A protein surface crowded with carboxylates is awkward to bind, because each acid that is covered gives up water and needs a polar partner in return. The site considered here, on DNA damage-inducible protein I from Enterobacterales, posed that problem with an acid-rich helical stretch interspersed with aromatic and basic side chains and bordered by loops. The binder was an antibody Fv.

Target sequence: MRVEVTIDKTKPPPSGAIEALTIELSKRVNRQFPDAVIQVRYASANGLSVLRGRKTDRDLIEEIRQETWESADEWFSTE

Starting design: VH: QVQLVQSGAEVKKPGSSVKVSCKASGGFFDYLIIHWVRQAPGQGLEWIGRILLIIEQTNYNQKFKGRATITADKSTSTAYMELSSLRSEDTAVYYCANMMIRSERSRDYWGQGTLVTVSS VL: QIQLTQSPSSLSASVGDRVTITCSASSSVRHMYWYQQKPGKAPKAWIYYTDKLASGVPSRFSGSGSGTDYTLTISSLQPEDFATYYCQQLQDFPKTFGGGTKVEIK

Folding the sequences together gives this model.
């Protein structure tokens, strides 16, 4: 299973957030999908792509992605 | 420690628009998730939408069919909700809130509410 | 959209009574959230992740449930518990609230 997360490059998060997200999102997704490979990169829009997963797997990963961003103060320091 | 302070009450005519502001202080604005929730007199809570500030992602309740627009200005740490094509049914107290609690050390924060009255 | 149905819509109870409020979801959710609102005030988070009390919430409150059926229980009702309680799901868009349960002290 491969998970690609794209971030709108016109609305970049604070410096270092992409690297920190990759680490944290990998931890959270791997609790449910131990063999999943997570990749985060800039693109023209925010998005989620799941290769070799069921629709229910994609829905759960989308929920995990949203929850991960929603808790950014727990895993990402701006200082 | 986050405080959310909203703009004052407004009286509007049907067909007009209202823009409610929500100024945040006491925390890093980019960490916030600002939800907009309204409550008509004597009624329950209704979710309008949210903005996830760290990536400026918005999500809306489809009930509002593009009438609601949520924006933010990071330079002033202020979120906005604009509701267009107002009707009498839009009369409500409008709240902004950071509603995510994930541990015993975190807490929600709500603005004081903004009464919007739509009358002819 | 996940609809949340709260029951009862209102109740009157005496100090010391056990009070149970239910929240039924139209489809399965992983967690339920509860808010307390007093008249003229903004809501306050009360219970998060189904069964965890927000800071400052008295231990007489508890939450439980899974899937589609969730409850908020007050083991011994106190005068300060007079309020309206709302359930909320935060899993799917749009985020939705239950219709509320108004608790009145008799």
């Amino acid at each position: 299973m491969r998970v690609e997360v794209t971030i709108d490059k016109t609305k970049p998060p604070p410096s270092g957030a992409i690297e920190a997200l990759t680490i944290e999102l990998s931890k959270r997704v791997n609790r449910q999908f131990p063999d999943a490979v997570i990749q985060v990169r800039y693109a023209s829009a925010n998005g989620l792509s799941v290769l070799r997963g069921r629709k229910t797997d994609r829905d759960l990963i989308e929920e995990i992605r949203q929850e991960t961003w929603e808790s950014a103060d727990e895993w990402f320091s701006t200082e | 420690q986050v405080q959310l302070v909203q703009s004052g009450a407004e009286v509007k005519k049907p067909g007009s628009s209202v823009k409610v502001s929500c100024k945040a202080s006491g925390g890093f604005f980019d960490y916030l998730i600002i939800h907009w929730v309204r409550q008509a007199p004597g009624q329950g809570l209704e979710w309008i939408g949210r903005i996830l500030l760290i990536i400026e992602q918005t999500n809306y309740n489809q009930k509002f069919k593009g009438r609601a627009t949520i924006t933010a200005d990071k330079s002033t740490s202020t979120a906005y909700m604009e509701l267009s094509s107002l009707r009498s049914e839009d009369t409500a107290v409008y709240y902004c809130a950071n509603m995510m609690i994930r541990s015993e050390r975190s807490r929600d924060y709500w603005g004081q509410g903004t009464l919007v009255t739509v009358s002819s | 959209q996940i609809q949340l149905t709260q029951s009862p819509s209102s109740l009157s109870a005496s100090v010391g009574d056990r009070v149970t409020i239910t929240c039924s979801a139209s489809s399965s959710v992983r967690h339920m959230y509860w808010y307390q609102q007093k008249p003229g005030k903004a809501p306050k988070a009360w219970i998060y992740y189904t069964d965890k009390l927000a800071s400052g919430v008295p231990s007489r409150f508890s939450g439980s449930g899974s899937g589609t059926d969730y409850t908020l229980t007050i083991s011994s009702l106190q005068p300060e518990d007079f309020a309206t309680y709302y359930c909320q799901q935060l899993q799917d868009f749009p985020k939705t609230f239950g219709g509320g349960t108004k608790v009145e002290i008799k």

All structures and binding outcomes below were computed, and none was measured. Binder residues are labelled HC (heavy chain) or LC (light chain), and unlabelled residues belong to the target. Numbering runs sequentially along each chain rather than following an antibody scheme.

## Trial 1: HC I55F

HC Ile55, in CDR-H2, rested against the target's Trp69. Replacing it with phenylalanine was predicted to be unfavorable for binding. The ring reached Pro13, Ala17, Leu21 and Trp75 as well as Trp69, but the binder shifted, and HC Ile54 traded Trp69 for Ala72. The extra bulk may have gained its contacts at its neighbor's expense. The starting design was retained.

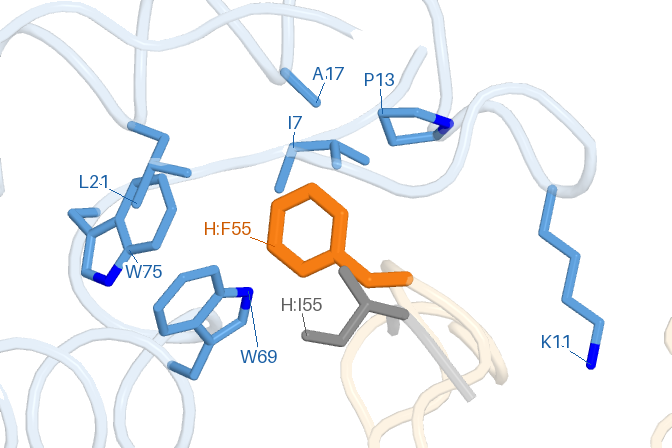
HC I55F is shown with the old side chain in gray, the new one in orange, and target residues including Pro13, Trp69 and Trp75 in blue. Only one of the repeated predictions is pictured each time, with dashes for its possible hydrogen bonds; the discussion ignores those that don't recur across predictions.

## Trial 2: HC R105S

HC Arg105, in CDR-H3, had no consistent partner on the target. With serine there, the binder was expected to bind more avidly than the starting design. The serine had no lasting contact either, but the binder moved and HC Arg107 formed a salt bridge with Asp73. The benefit was probably indirect, with the loss of a large cation letting the loop settle differently. This became the best design so far.

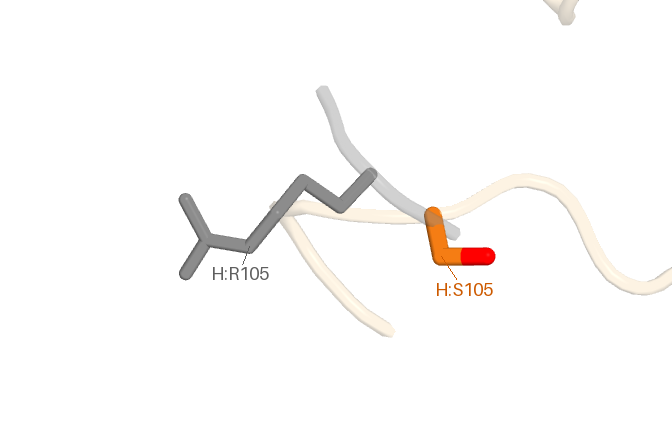
HC R105S is shown with no target residue near enough to draw.

## Trial 3: HC I33L and LC R30T

HC Ile33 lay against Glu70, while LC Arg30, in CDR-L1, formed salt bridges with Glu63 and Glu67. With both mutations, the modelled binder ended up binding far worse than the best design so far. HC Leu33 still met Glu70, but LC Thr30 only grazed Leu60 and Glu63, and the pose shifted. Lost charge pairing seemed the likeliest cause, although neither mutation was tested alone.

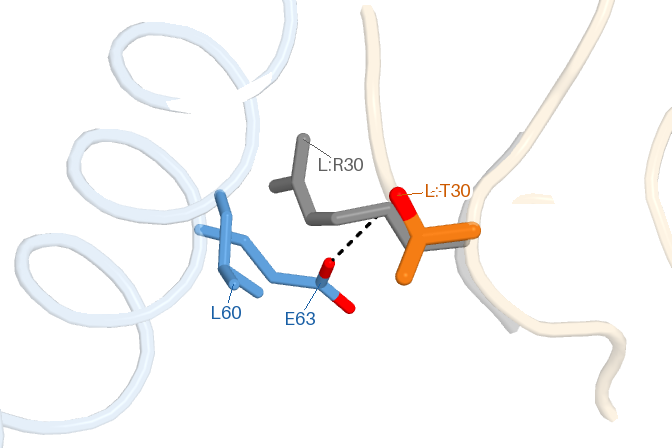
LC R30T is shown near Leu60 and Glu63, with the old binder laid onto the new pose.

## Trial 4: HC E56D

HC Glu56, in CDR-H2, lay alongside the target's Lys11. When it was shortened to aspartate, predicted recognition of the target deteriorated sharply. HC Asp56 held no stable contact, and the binder adopted a different pose. Both residues carry the same charge, so the extra reach of glutamate probably mattered.

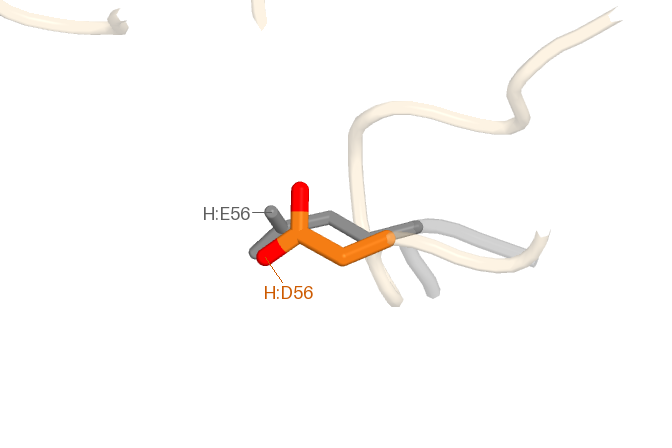
HC E56D is shown with the old binder laid onto the new pose and no target residue within drawing range.

## Trial 5: HC I55V

This mutation trimmed a carbon from HC Ile55, which leaned on Trp69. Computed affinity turned out lower. In a different pose, the valine had left Trp69 and merely brushed Glu62, Arg65 and Gln66. Taken with the phenylalanine result, this suggested that the position needed a particular size and shape as well as hydrophobicity.

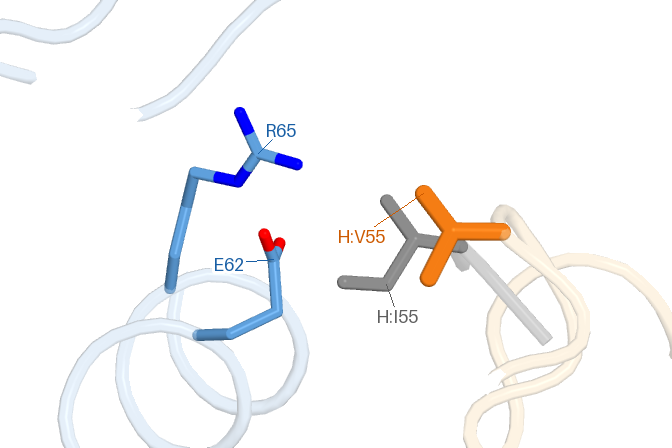
HC I55V is shown near Glu62 and Arg65, with the old binder superimposed on the new pose.

## Trial 6: HC F28M and HC R102G

HC Phe28, in CDR-H1, touched Pro14 and Thr78, and HC Arg102, in CDR-H3, formed salt bridges with Asp73 and Glu74. The pair of mutations was predicted to be strongly unfavorable. The binder shifted, HC Met28 scarcely reached Trp69, and HC Gly102 offered only a backbone hydrogen bond to Glu67. Aromatic packing and charge pairing disappeared together, so either loss, or the flexibility of glycine, could have been responsible.

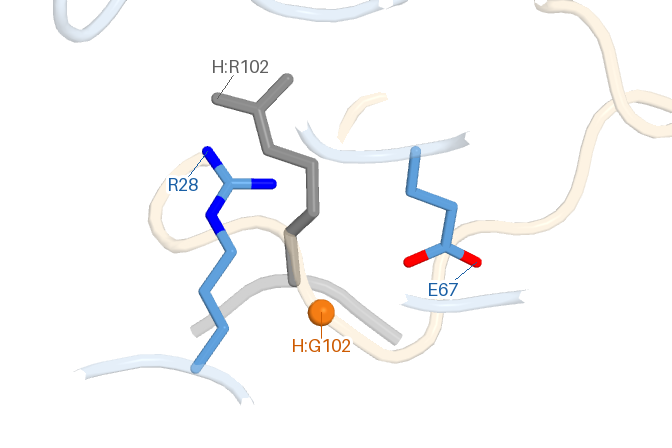
HC R102G is shown near Arg28 and Glu67, with the old binder laid onto the new pose.

## Trial 7: HC S103D

HC Ser103, in CDR-H3, made glancing contact with Glu74. The binder with aspartate there was expected to bind less avidly than the best design so far. HC Asp103 found no regular partner, and the binder sat differently on the target. Repulsion from the neighboring acids Asp73 and Glu74 was a plausible reason.

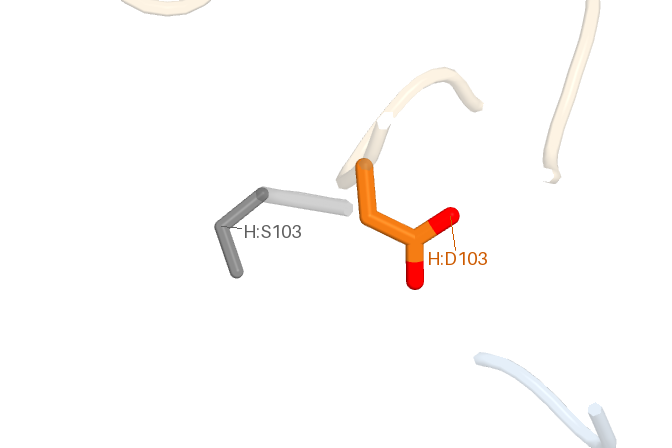
HC S103D is shown with the old binder overlaid on the new pose and no target residue close enough to include.

## Trial 8: HC Q57E

HC Gln57, in CDR-H2, was hydrogen-bonded to Gln66. With glutamate in its place, the modelled binder ended up binding better. HC Glu57 formed a salt bridge with Arg65, and HC Ile54 gained contact with Phe76. The new ion pair apparently outweighed having the like-charged Glu62 nearby, so even an acidic surface could reward a well-placed acid. The mutation was carried forward alongside HC R105S.

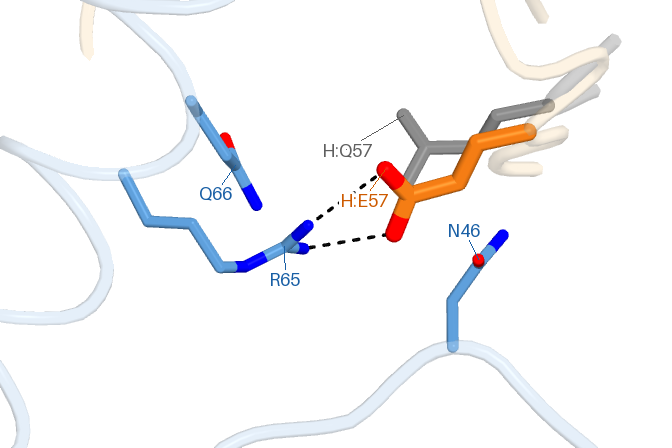
HC Q57E is shown with Asn46, Arg65 and Gln66.

## Trial 9: HC I55R

In the best design so far, HC Ile55 nestled against Pro13 and Trp69. Once arginine replaced it, predicted recognition deteriorated. In a different pose, HC Arg55 paired with Glu62 but also approached the target's Arg58 and Arg65. The salt bridge presumably could not repay both that repulsion and the loss of isoleucine's nonpolar fit.

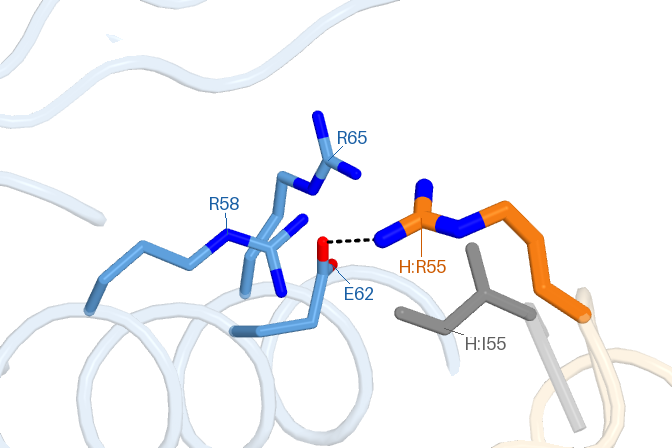
HC I55R is shown with Arg58, Glu62 and Arg65, the old binder being laid onto the new pose.

## Trial 10: HC Y31M

HC Tyr31, in CDR-H1, covered Ala72, Asp73 and Thr78 and hydrogen-bonded to the backbone of Phe76. Computed affinity with methionine turned out essentially unchanged. HC Met31 kept Ala72 and Thr78, while HC Ile55 gained contact with Ile7 and a backbone hydrogen bond to Asn46, and HC Leu52 lost Glu70. Gains and losses may have cancelled. The tyrosine was retained.

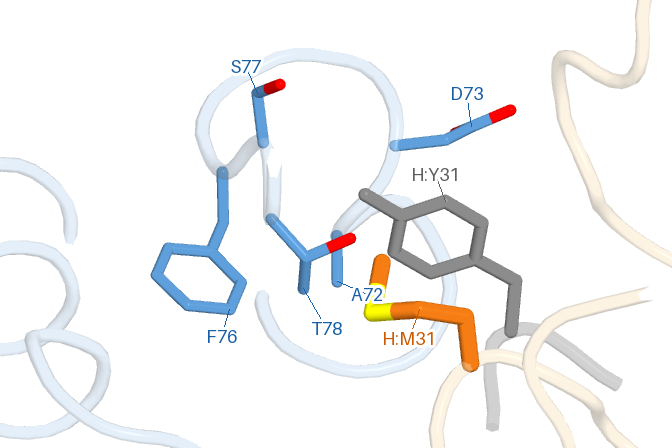
HC Y31M is shown with Ala72, Asp73, Phe76, Ser77 and Thr78.

## Trial 11: HC I54V and HC R107D

HC Ile54 sat against Trp69 and Phe76, and HC Arg107 paired with Asp73. Together, these mutations were predicted to be highly unfavorable. HC Val54 kept only Trp69, HC Asp107 had no persistent contact, and HC Ile55 lost Pro13 as the binder shifted. Reversing a charge opposite Asp73 was probably costly, but its effect could not be separated from the reduced hydrophobic packing.

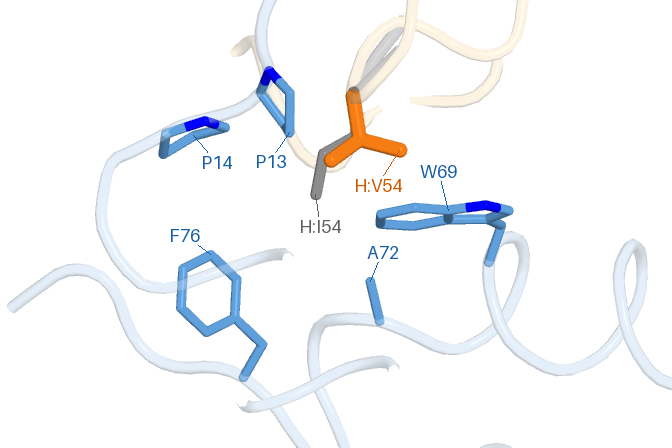
HC I54V is shown with Pro13, Pro14, Trp69, Ala72 and Phe76.

## Trial 12: HC F28D

HC Phe28 rested on Thr78, in the target's C-terminal loop. The binder with aspartate there was expected to bind far less avidly than the best design so far. It took up a different pose, in which HC Asp28 only skimmed Asn46. The ring may have helped to seat CDR-H1, a job poorly suited to a small anion near an acidic surface.

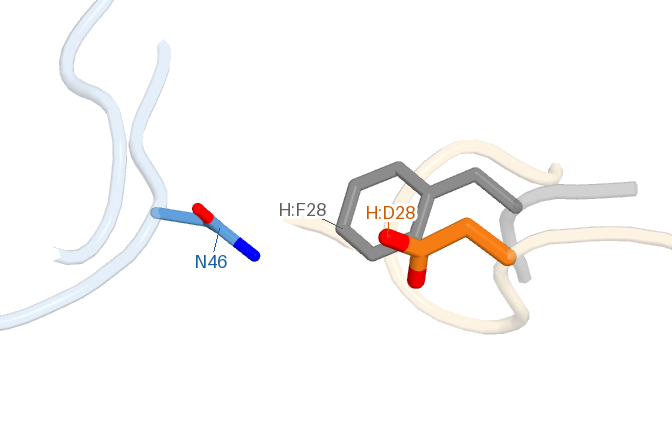
HC F28D is shown near Asn46, with the old binder superimposed on the new pose.

## Trial 13: HC I33H and HC L52I

HC Ile33 touched Glu70, and HC Leu52 touched both Trp69 and Glu70. With these mutations, the binder ended up binding better in the prediction. Both new side chains preserved those contacts, and HC His33 added a hydrogen bond to the backbone of Glu70. Elsewhere, hydrogen bonds formed from HC Glu57 to Asn46 and from HC Ser105 to Glu74, although HC Arg102 came near the target's Arg31.

Histidine can pack and donate a hydrogen bond at once, which may have suited this polar spot, but the altered branching at HC position 52 could also have helped. Both mutations were carried forward.

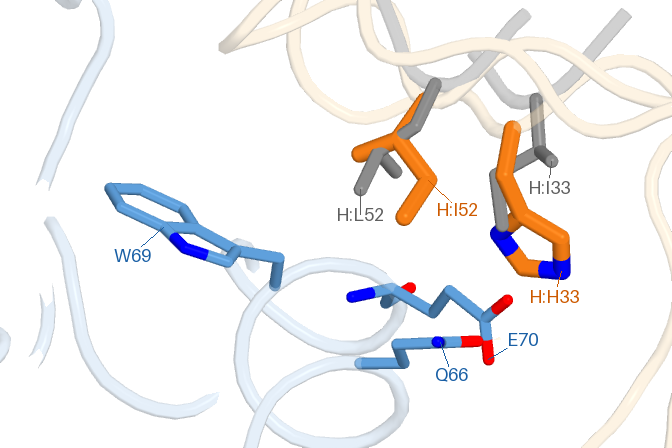
HC I33H and HC L52I are shown with Gln66, Trp69 and Glu70.

## Trial 14: HC Y31P

HC Tyr31 now lay over Ala72 and Asp73 and hydrogen-bonded to the backbones of Phe76 and Thr78. With proline substituted, predicted recognition deteriorated. HC Pro31 hardly reached Thr78, and the bonds from HC Glu57 to Asn46 and HC Ser105 to Glu74 vanished, although HC Arg102 gained a salt bridge with Glu74. Since methionine had been tolerated, proline's short reach or constrained backbone seemed a better explanation than the missing hydroxyl.

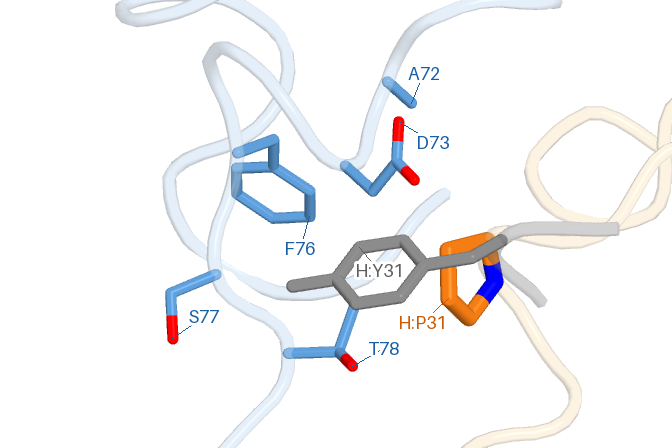
HC Y31P is shown with Ala72, Asp73, Phe76, Ser77 and Thr78.

## Trial 15: HC E57N

HC Glu57 held its salt bridge with Arg65 and its hydrogen bond to Asn46. Predicted affinity after the change to asparagine turned out much lower. The variant could not be placed reliably on the target, so its contacts were unknown. A need for charge and reach would fit the order seen here, with glutamate ahead of both neutral glutamine and the shorter, neutral asparagine.

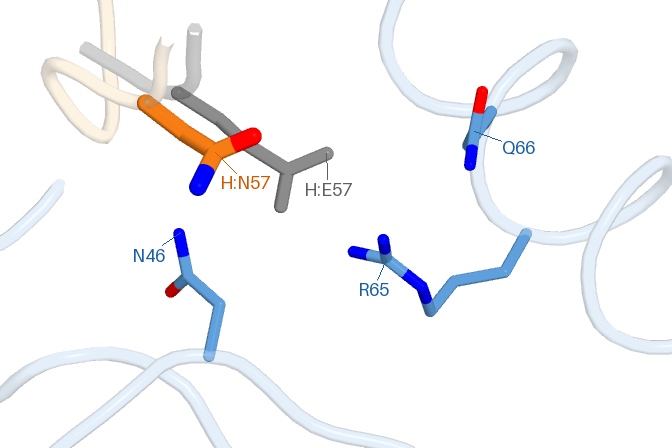
HC E57N is shown near Asn46, Arg65 and Gln66, with the variant laid onto the earlier design's pose.

## Trial 16: LC R30L and LC F93V

LC Arg30 touched Leu60 and paired with Glu63, while LC Phe93, in CDR-L3, leaned on Gln66. The combination was computed to be very unfavorable. In a shifted pose, LC Leu30 just grazed Leu60 and LC Val93 made no dependable contact. As in trial 3, a large setback accompanied the loss of LC Arg30, which hinted that its salt bridge mattered, but again a second mutation clouded the attribution.

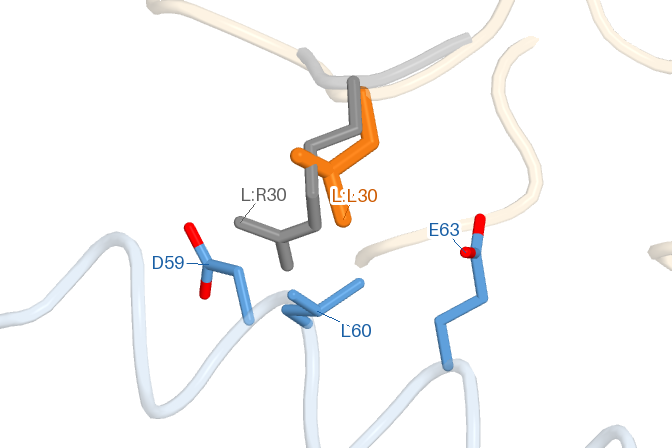
LC R30L is shown near Asp59, Leu60 and Glu63, with the old binder overlaid on the new pose.

## Trial 17: LC Q91Y

LC Gln91, in CDR-L3, lay against Glu63. The binder with tyrosine there was expected to bind about as avidly as the best design so far. The ring met the same residue, and HC Arg102 gained contacts with Arg28, Ser71 and Glu74 without evident benefit. The position appeared to accept either side chain, and glutamine stayed.

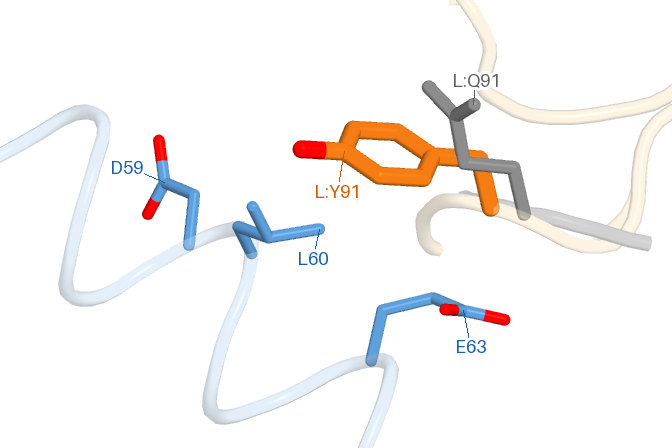
LC Q91Y is shown with Asp59, Leu60 and Glu63.

## Trial 18: LC K95Y

LC Lys95, also in CDR-L3, made only faint contact with Gln66. As for tyrosine at this position, the modelled binder ended up binding worse. LC Tyr95 hydrogen-bonded to Gln66, but HC Phe28 lost Thr78 and HC Ile101 lost Glu67. The local gain may have been outweighed by poorer heavy-chain packing, and the mutation was not kept.

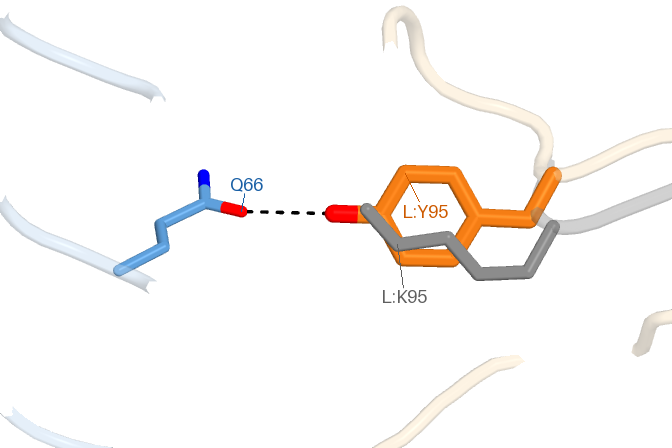
LC K95Y is shown with Gln66.

## The best design and what the target favored

The best design overall came from trial 13 and carried HC I33H, L52I, Q57E and R105S. It was predicted to bind far better than the starting design, and its interface was modelled with confidence.

Final design: VH: QVQLVQSGAEVKKPGSSVKVSCKASGGFFDYLHIHWVRQAPGQGLEWIGRIILIIEETNYNQKFKGRATITADKSTSTAYMELSSLRSEDTAVYYCANMMIRSESSRDYWGQGTLVTVSS VL: QIQLTQSPSSLSASVGDRVTITCSASSSVRHMYWYQQKPGKAPKAWIYYTDKLASGVPSRFSGSGSGTDYTLTISSLQPEDFATYYCQQLQDFPKTFGGGTKVEIK

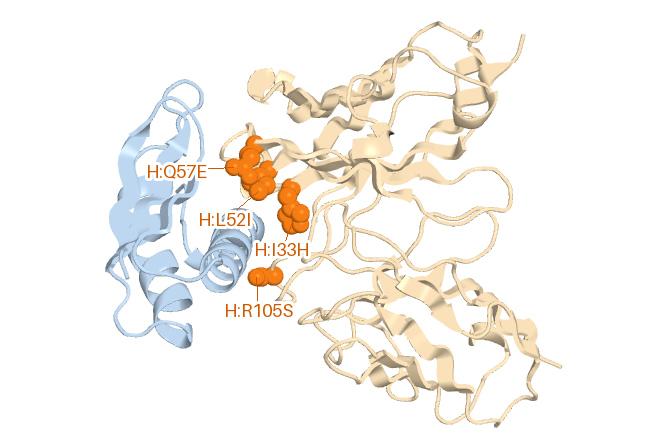
The whole final complex is shown with the target in pale blue, the binder in pale orange, and side chains that differ from the start as orange spheres.

The predictions favored a hydrophobic center, with isoleucines at HC positions 52, 54 and 55 gathered around Trp69. At HC position 55, isoleucine outperformed smaller, aromatic and cationic alternatives. Toward Ala72 and Thr78, they favored HC Phe28 and a large side chain, tyrosine or methionine, at HC position 31. HC His33 supplied a hydrogen bond to the Glu70 backbone, although its benefit was seen only together with HC Ile52.

Around that center, the predictions favored matching charges locally. Glutamates at HC positions 56 and 57 reached Lys11 and Arg65, while small, neutral serines at HC positions 103 and 105 suited Glu74. Arginines at LC position 30, opposite Glu63, and at HC positions 102 and 107, near the helix's other acids, also seemed worth keeping, though that evidence came from paired mutations.

The changes to avoid, by these predictions, were acids at HC positions 28 and 103 and probably 107, shorter replacements for the CDR-H2 glutamates, proline at HC position 31, and rings at HC position 55 or LC position 95 that gained contacts of their own while packing elsewhere was lost.